# Side-chain changes in a minibinder for a Corynebacterium inositol monophosphatase family protein

The target is an inositol monophosphatase family protein from Corynebacterium belfantii, possibly a single domain of it. The site consists largely of hydrophobic β-strands, bordered by loops and parts of helices.

Target sequence: MRPDDGMLGEEGAESSGSTGITWIVDPIDGTVNFIYGIPQYAVSLAACIGENIVAGAVINVATSDLYVAANGSGAFVLRGDSDALKAIEVSTCSNLQRALIASGFSYSSQSREDQAKLLVSLLPRVRDIRRFGSVALDLCAVAEGRVDGYYEHGLNAWDFAAGALIAQEAGAKIRRPELKLASSAGGTTFG

Starting 65-residue minibinder: MKLRVIFEADEGGRAVLRSDTLLSLPELAALAVEAKRQLQAAFERDGGRDPYVATRLDIEIEREQ

Structure prediction before any mutation:
């Protein structure tokens, strides 16, 4: 892993060999909503060390609602008309049949066909579905308990990284793709 | 001290860059607010026609350290 530390034998560094921080940015998540004037689109910023997402911010461009979290800090929202960060947490729903689930659909016709097949199975097993149009804001909705979970297949890291950390810090269980995977090879994100 | 961060989008409008320093929560919030401001300004210059017009963000925030 560390094949060459120069001539002086530098290594044995504790697991803190993560001196590089990668920023993952989506300047606009929810572009269709933006085009149609639906106030559900966001800037998403995430900081990562390797596969570990360590900080995230999502700001709804239309409302100025701002969601932030860092690893171990909890999750917070600053409403557009407030001066103070408010701690947020996920809902207490534990029954899928009573759950409100947010989701989205890819642009690919093939992926949408697969997603439609899944919906046939899912709809009789949940309370309802919401398709708000922004992955980042959907994950923030999980984080503040406005929906009980989130599901989408085929997301890229810039779609989910900030929102996933925010939801995790608010108490959600997160299952997500590796940050290096393309959307066509990506896994499923649950909140 | 000021921190300057430049995001330049690739063809898909996404940016990845490297940094040696994490931001505090207030600094991260300030970065997000300024990113929003710059995005809105780019939309206004374009007349709101192209959601991908903002391909570069050039942000300064105050560094607490």
């Amino acid at each position: 892993m560390r094949p060459d530390d120069g001539m002086l034998g530098e290594e044995g560094a504790e697991s803190s060999g993560s001196t590089g921080i990668t920023w993952i940015v989506d300047p606009i998540d929810g572009t269709v909503n933006f085009i149609y004037g639906i106030p559900q689109y966001a800037v998403s910023l995430a900081a990562c060390i390797g596969e570990n997402i360590v900080a995230g911010a999502v700001i709804n461009v239309a409302t100025s609602d701002l969601y932030v979290a860092a690893n171990g800090s909890g999750a917070f929202v600053l409403r557009g008309d407030s001066d103070a960060l408010k701690a947020i947490e996920v809902s207490t729903c534990s029954n899928l049949q009573r759950a409100l689930i947010a989701s989205g659909f890819s642009y690919s016709s093939q992926s949408r066909e697969d997603q439609a097949k899944l919906l046939v199975s899912l709809l009789p097993r949940v309370r309802d579905i919401r398709r708000f149009g922004s992955v980042a804001l959907d994950l923030c909705a999980v984080a503040e308990g406005r929906v009980d979970g989130y599901y989408e297949h085929g997301l890229n890291a810039w779609d989910f990284a900030a929102g996933a950390l925010i939801a995790q810090e608010a108490g959600a269980k997160i299952r997500r793709p590796e940050l290096k995977l393309a959307s066509s090879a990506g896994g499923t994100t649950f909140g | 001290m000021k921190l300057r961060v430049i995001f330049e989008a690739d063809e898909g409008g996404r940016a990845v860059l490297r940094s040696d320093t994490l931001l505090s929560l207030p600094e991260l919030a300030a970065l997000a607010v300024e990113a929003k401001r710059q995005l809105q300004a780019a939309f206004e210059r374009d007349g709101g026609r192209d959601p991908y017009v903002a391909t570069r963000l050039d942000i300064e925030i105050e560094r607490e350290q």

The binder's second strand pairs with the backbone of target Ile21, Trp23 and Val25, while its first helix lies across the target's strands. All structures and outcomes here are computational predictions, with no experiment behind them. Each mutant is built on and compared with the baseline, the best design so far.

## V33Y and P51L

Binder Val33, in the helix, grazes target Ile59 and Leu66, while Pro51, in a binder loop, rests on target Thr31, Phe34 and Ile35. Predicted affinity falls. Tyr33 packs against both of valine's neighbors and reaches target Leu78, but Leu51 loses Phe34. The loop change may cost more than the tyrosine adds, though the pair cannot be separated here.

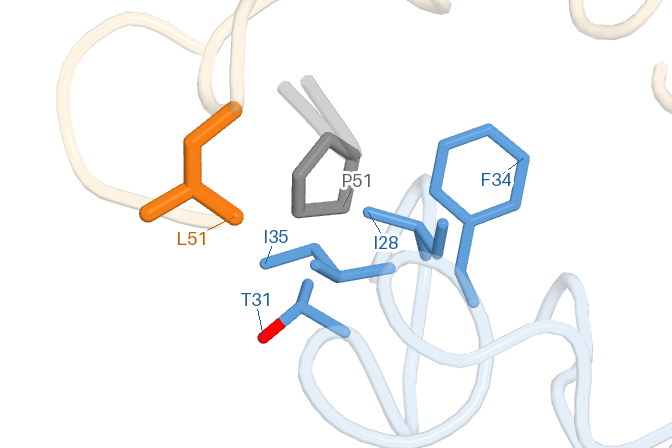
P51L beside target Ile28, Thr31, Phe34 and Ile35, with the old side chain gray, the new one orange and target residues blue. Dashes in these pictures mark polar contacts in a single prediction; the description keeps to bonds found in a majority of the models.

## A15S and P51L

The same loop mutation now accompanies a change at binder Ala15, whose backbone hydrogen-bonds to that of target Val25. This mutant underperforms in silico. It has no reliable modelled placement, so contacts cannot explain the result.

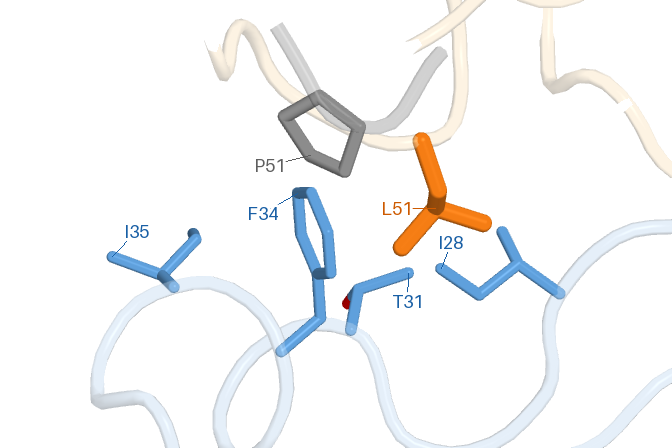
P51L, laid onto the baseline pose, near target Ile28, Thr31, Phe34 and Ile35.

## A9V and V33R

Binder Ala9 sits in a loop without a consistent partner, and Val33 only brushes target Ile59 and Leu66. The calculation favors this mutant, which becomes the baseline.

The binder shifts, and Val9 meets target Pro27. Arg33 lies against target Leu66, hydrogen-bonds to the backbone of Gly80 and Ser82, and forms a salt bridge with Asp83. Arginine's long stem and positive tip plausibly suit a hydrophobic patch beside an acidic loop, although Val9 may share the credit.

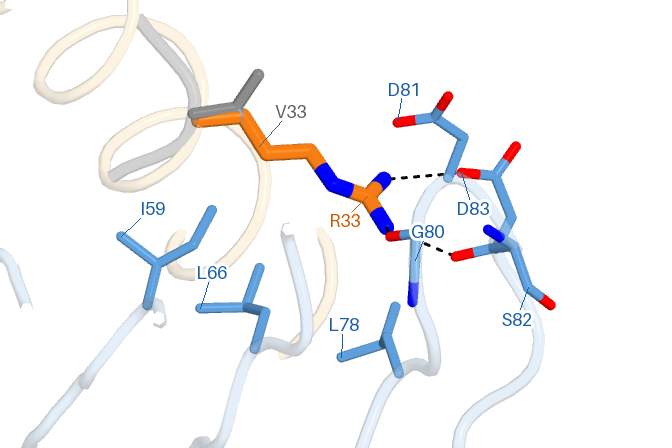
V33R with target Ile59, Leu66, Leu78 and Gly80 through Asp83.

## V16I and K36A

On the binder's pairing strand, Val16 skims target Trp23. Binder Lys36, in the helix, touches target Ile59 and Val61 and hydrogen-bonds to Ser64. Predicted affinity is about unchanged, and the baseline stays. Ile16 contacts target Thr22, while Ala36 loses the hydrogen bond and sits against target Val43 and Ile59. Gains and losses may cancel.

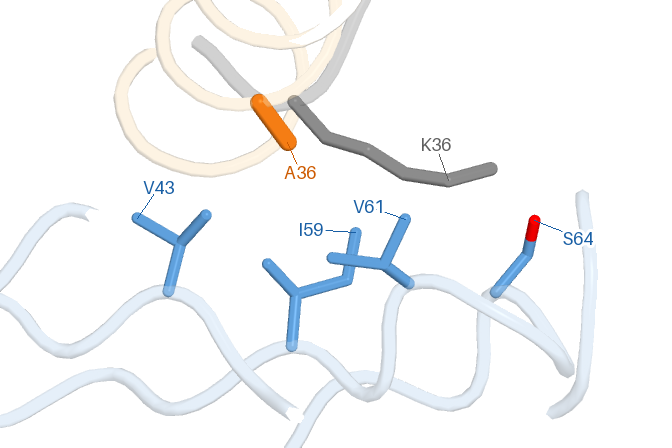
K36A among target Val43, Ile59, Val61 and Ser64.

## G12L and L25F

Binder Gly12, in a loop, makes no lasting contact, whereas Leu25, early in the helix, touches target Val68, Ala69 and Phe76. The mutant is comparable by the score and is not kept. Leu12 just reaches target Trp158, and Phe25 adds target Ala70, Ser73 and Leu85. However, the pose moves and binder Leu28 and Ala29 lose contacts, perhaps offsetting the larger ring's gains.

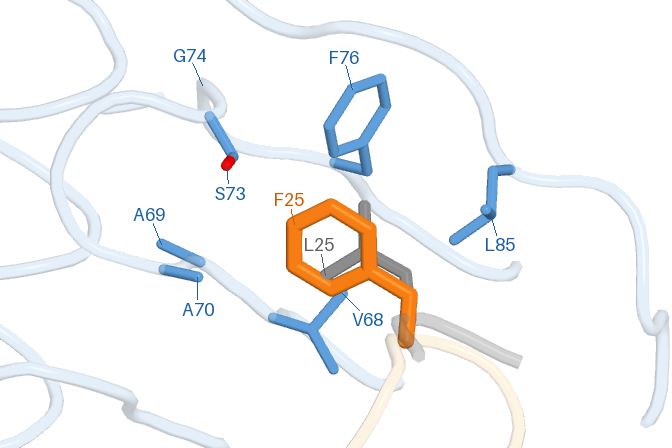
L25F with target Val68, Ala69, Ala70, Ser73, Phe76 and Leu85.

## R18A and L28E

Binder Arg18, on the pairing strand, lightly contacts target Gly20. Leu28, in the binder helix, nestles among target Trp23, Gly56, Ala57 and Val68. Predicted affinity falls sharply, and no dependable pose emerges. A likely cause is the cost of burying glutamate's charge in a nonpolar pocket, though losing the arginine could contribute.

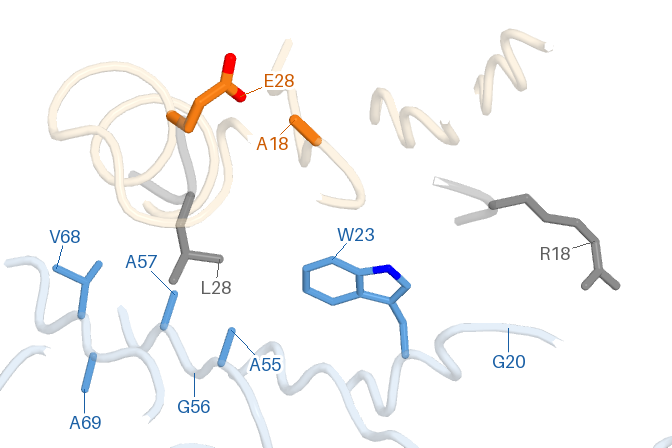
L28E and R18A, laid onto the baseline pose, with target Gly20, Trp23, Gly56, Ala57 and Val68.

## R33E and K36E

Two positive charges on the binder helix are reversed: Arg33, which engages target Gly80, Ser82 and Asp83, and Lys36, which bonds to target Ser64. The result is inferior by the score. In a shifted pose, Glu33 still touches target Leu66 and Glu36 meets target Val43 and Ile59, but those polar links disappear. Repulsion from the target's acidic loop may add to the loss.

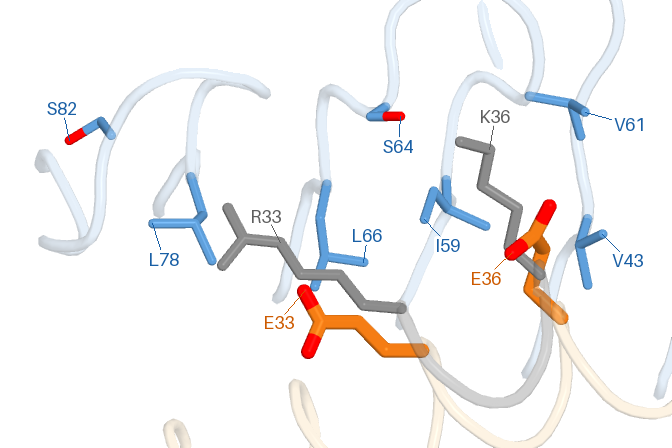
R33E and K36E near target Val43, Ile59, Ser64, Leu66 and Ser82.

## V16I and L17F

In the baseline, binder Val16 and Leu17 make only glancing contact with target Trp23, and Leu17 also with target Ile21. The predicted effect is neutral, so neither mutation is retained. As the binder repositions, Phe17 packs against Trp23 and pairs with its backbone, while Ile16 forms a backbone hydrogen bond with target Glu10. Why these additions bring no benefit is unclear.

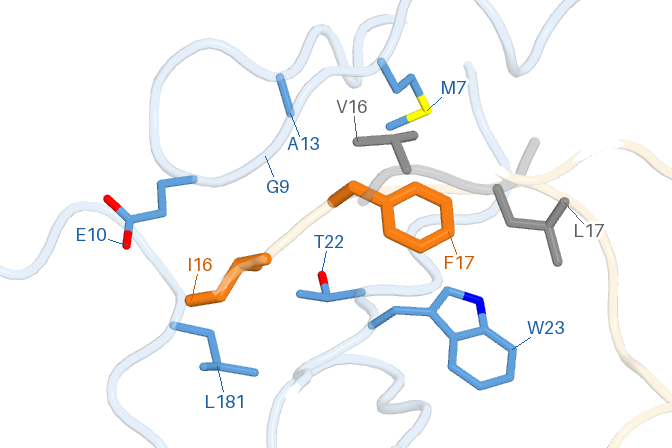
L17F and V16I, with the old binder laid onto the new pose, near target Glu10, Thr22 and Trp23.

## L39Q and L57F

Binder Leu39, in the helix, leans on target Pro27 and Val43, while Leu57, on the binder's third strand, has no regular partner. This mutant outperforms the baseline in silico and replaces it.

The pose adjusts, with Gln39 hydrogen-bonding to the backbone of target Pro27 and Phe57 packing against the same residue. Proline offers both a carbonyl for an amide donor and a nonpolar ring for an aromatic face, so either mutation, or both, could be responsible.

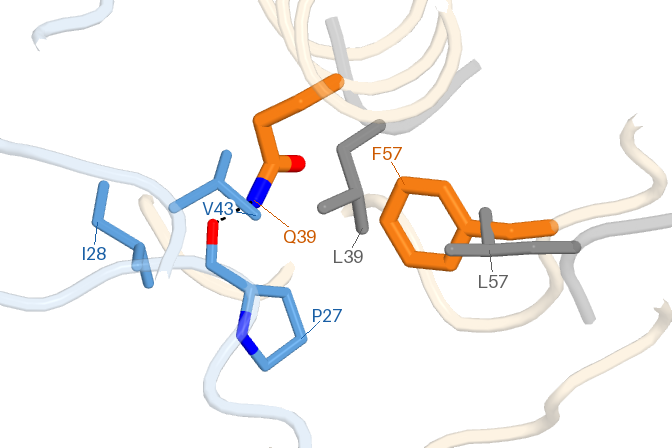
L39Q and L57F around target Pro27, Ile28 and Val43.

## D20I and F43L

Binder Asp20, in a loop, grazes target Ile21, and Phe43, late in the helix, covers target Ile28 and Phe34. The calculation disfavors the pair. Ile20 finds no stable contact and Leu43 keeps only Phe34. The binder also moves, losing the backbone bond from its Ala15 to target Val25. Leucine may be too small to span the patch that the ring covers.

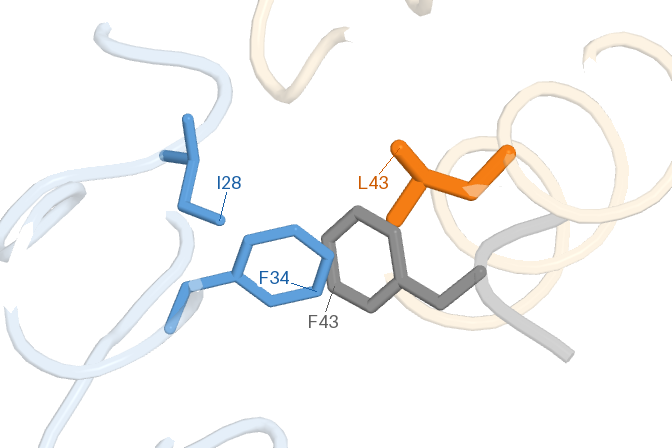
F43L beside target Ile28 and Phe34.

## L22K and L25F

Binder Leu22, in a loop, touches target Ile21, and Leu25 sits on target Val68, Ala69 and Phe76. Here the predicted effect is negative. Lys22 turns to target Met7 and Leu8, and Phe25 again broadens its contacts, but the pose shifts and binder Arg33 and Gln39 each lose a hydrogen bond. Since the earlier L25F mutant is neutral, the cost may come from Lys22 or from a poorer fit of the ring in this baseline.

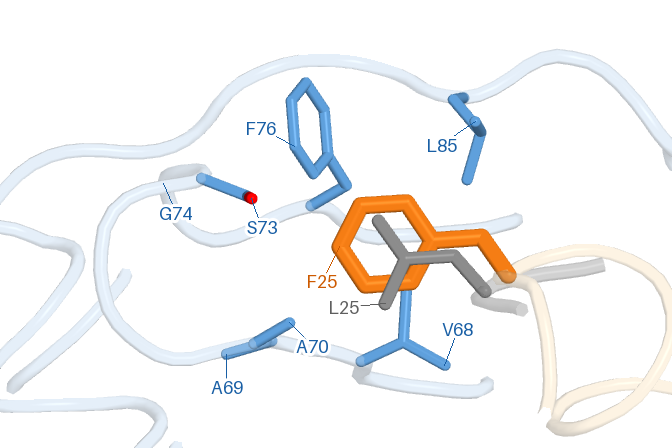
L25F among target Val68, Ala69, Ala70, Ser73, Phe76 and Leu85.

## L28H and R33S

Binder Leu28 fits against target Trp23, Gly56 and Ala57, while Arg33 holds the target loop around Asp83. The mutant is far inferior by the score. His28 contacts target Leu45 and Ala55 instead, and Ser33 makes none of arginine's polar links. A polar ring in a hydrophobic pocket and a side chain too short to reach the loop could both hurt.

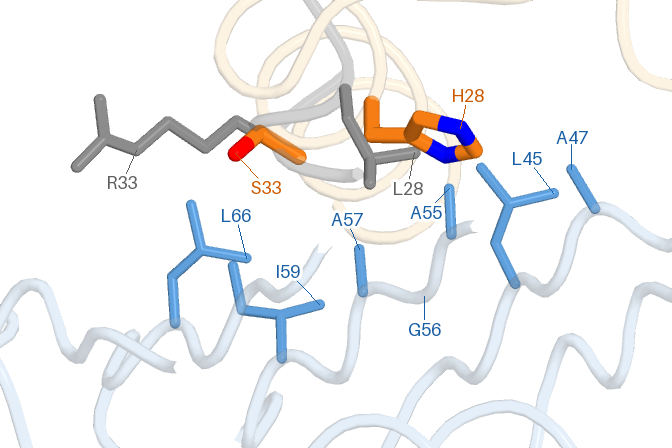
L28H and R33S with target Leu45, Ala55, Gly56, Ala57, Ile59 and Leu66.

## V5F and A35L

Val5, on the binder's first strand, has no persistent target contact, and Ala35, in its helix, scarcely reaches target Val43. Predicted affinity rises substantially, making this the new baseline.

Phe5 meets target Trp23, as binder Phe7 now also does, and Leu35 packs against target Val25, Val43 and Leu45. Both larger side chains probably fill spare space over the hydrophobic strands, though their separate contributions are unknown.

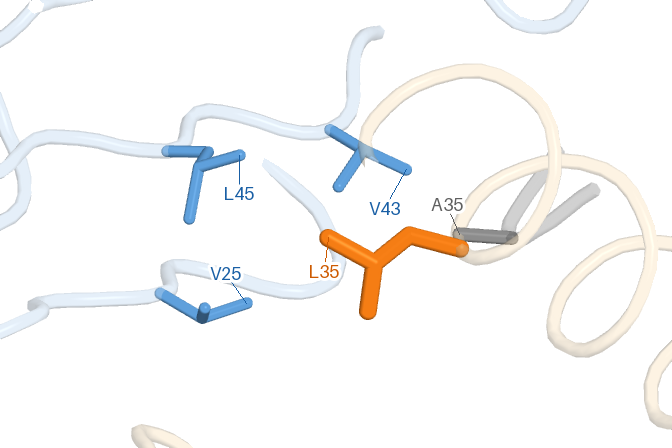
A35L facing target Val25, Val43 and Leu45.

## A32V and P51V

Binder Ala32, in the helix, lies just within reach of target Leu45, Ala57, Ile59 and Leu66. Binder Pro51 rests on target Ile28, Thr31 and Phe34. The combination underperforms in silico. Val32 engages all of alanine's neighbors plus target Val43, but Val51 loses its hold on the target. Every mutant lacking this proline fares worse, suggesting that its rigid ring positions the loop, although it is never changed alone.

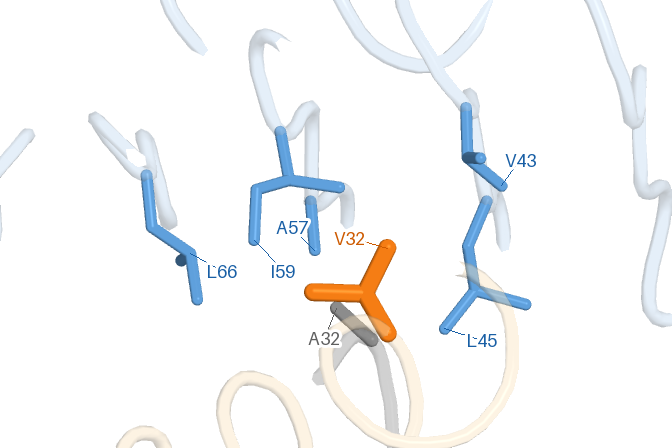
A32V among target Val43, Leu45, Ala57, Ile59 and Leu66.

## R18E and T21V

Binder Arg18 brushes target Asp4, Thr19, Ile21 and Thr22, and binder Thr21, in a loop, skims target Ile21 and Trp23. The calculation shows no clear preference, so the baseline stands. Glu18 gains a hydrogen bond to target Thr22, while Val21 remains in marginal contact. These side chains may be too peripheral to matter much.

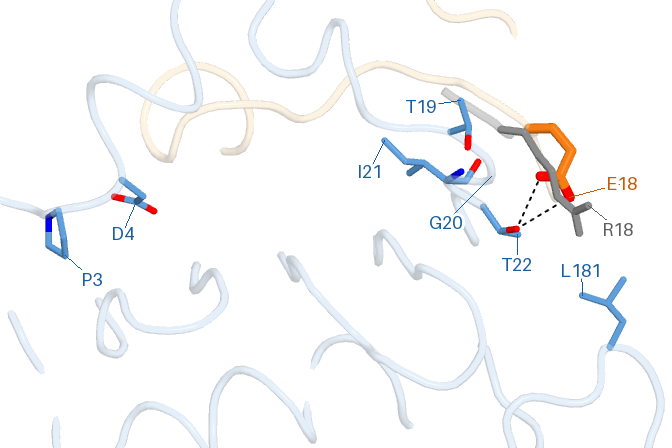
R18E near target Asp4, Thr19, Ile21 and Thr22.

## F7N and L25I

Phe7, on the binder's first strand, lies over target Trp23 and Val25, and binder Leu25 contacts target Val68, Ala69, Ala70 and Phe76. The predicted effect is strongly negative. Asn7 makes no sustained contact, and Ile25 trades target Ala70 and Phe76 for Ser73 and Leu85. Removing aromatic cover from the strands is a plausible cause, but β-branched isoleucine may also suit the helix less well.

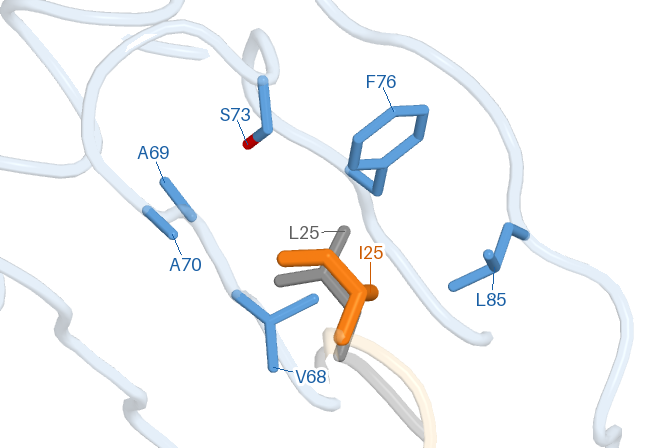
L25I with target Val68, Ala69, Ala70, Ser73, Phe76 and Leu85.

## The design with V5F, A9V, V33R, A35L, L39Q and L57F

The last baseline is the best of the series, with a confidently modelled interface and a predicted affinity far above that of the starting design.

Final sequence: MKLRFIFEVDEGGRAVLRSDTLLSLPELAALARELKRQQQAAFERDGGRDPYVATRFDIEIEREQ

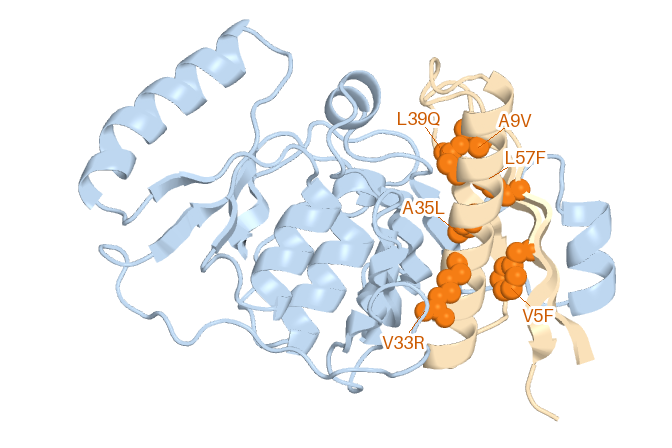
The final complex, with the target pale blue, the binder pale orange and side chains that differ from the start as orange spheres.

## What the target wants from a binder

The predictions favor strand pairing through binder positions 15, 17 and 19, next to a well-filled hydrophobic core. That core uses aromatic rings at binder positions 5 and 7 against target Trp23, and leucines at binder positions 25, 28, 31 and 35 across the target's strands. Binder Phe43 and Pro51 cover target Ile28 and Phe34, while binder Val9 and Phe57 flank target Pro27.

The favored designs place polar groups where they have specific partners: binder Arg33 at the target's Asp83 loop, and Gln39 at the backbone of target Pro27. The bond from binder Lys36 to target Ser64 appears more dispensable.

Because the mutations come in pairs, the cautions are inferences. The calculation disfavors mutants with polar or charged residues at binder positions 7 or 28, glutamates at 33 and 36, a smaller side chain at 43, or a replacement for Pro51. Mutants with extra bulk at 25 or 32 gain local contacts without any rise in predicted affinity, so each added contact has to be weighed against what the rest of the interface loses.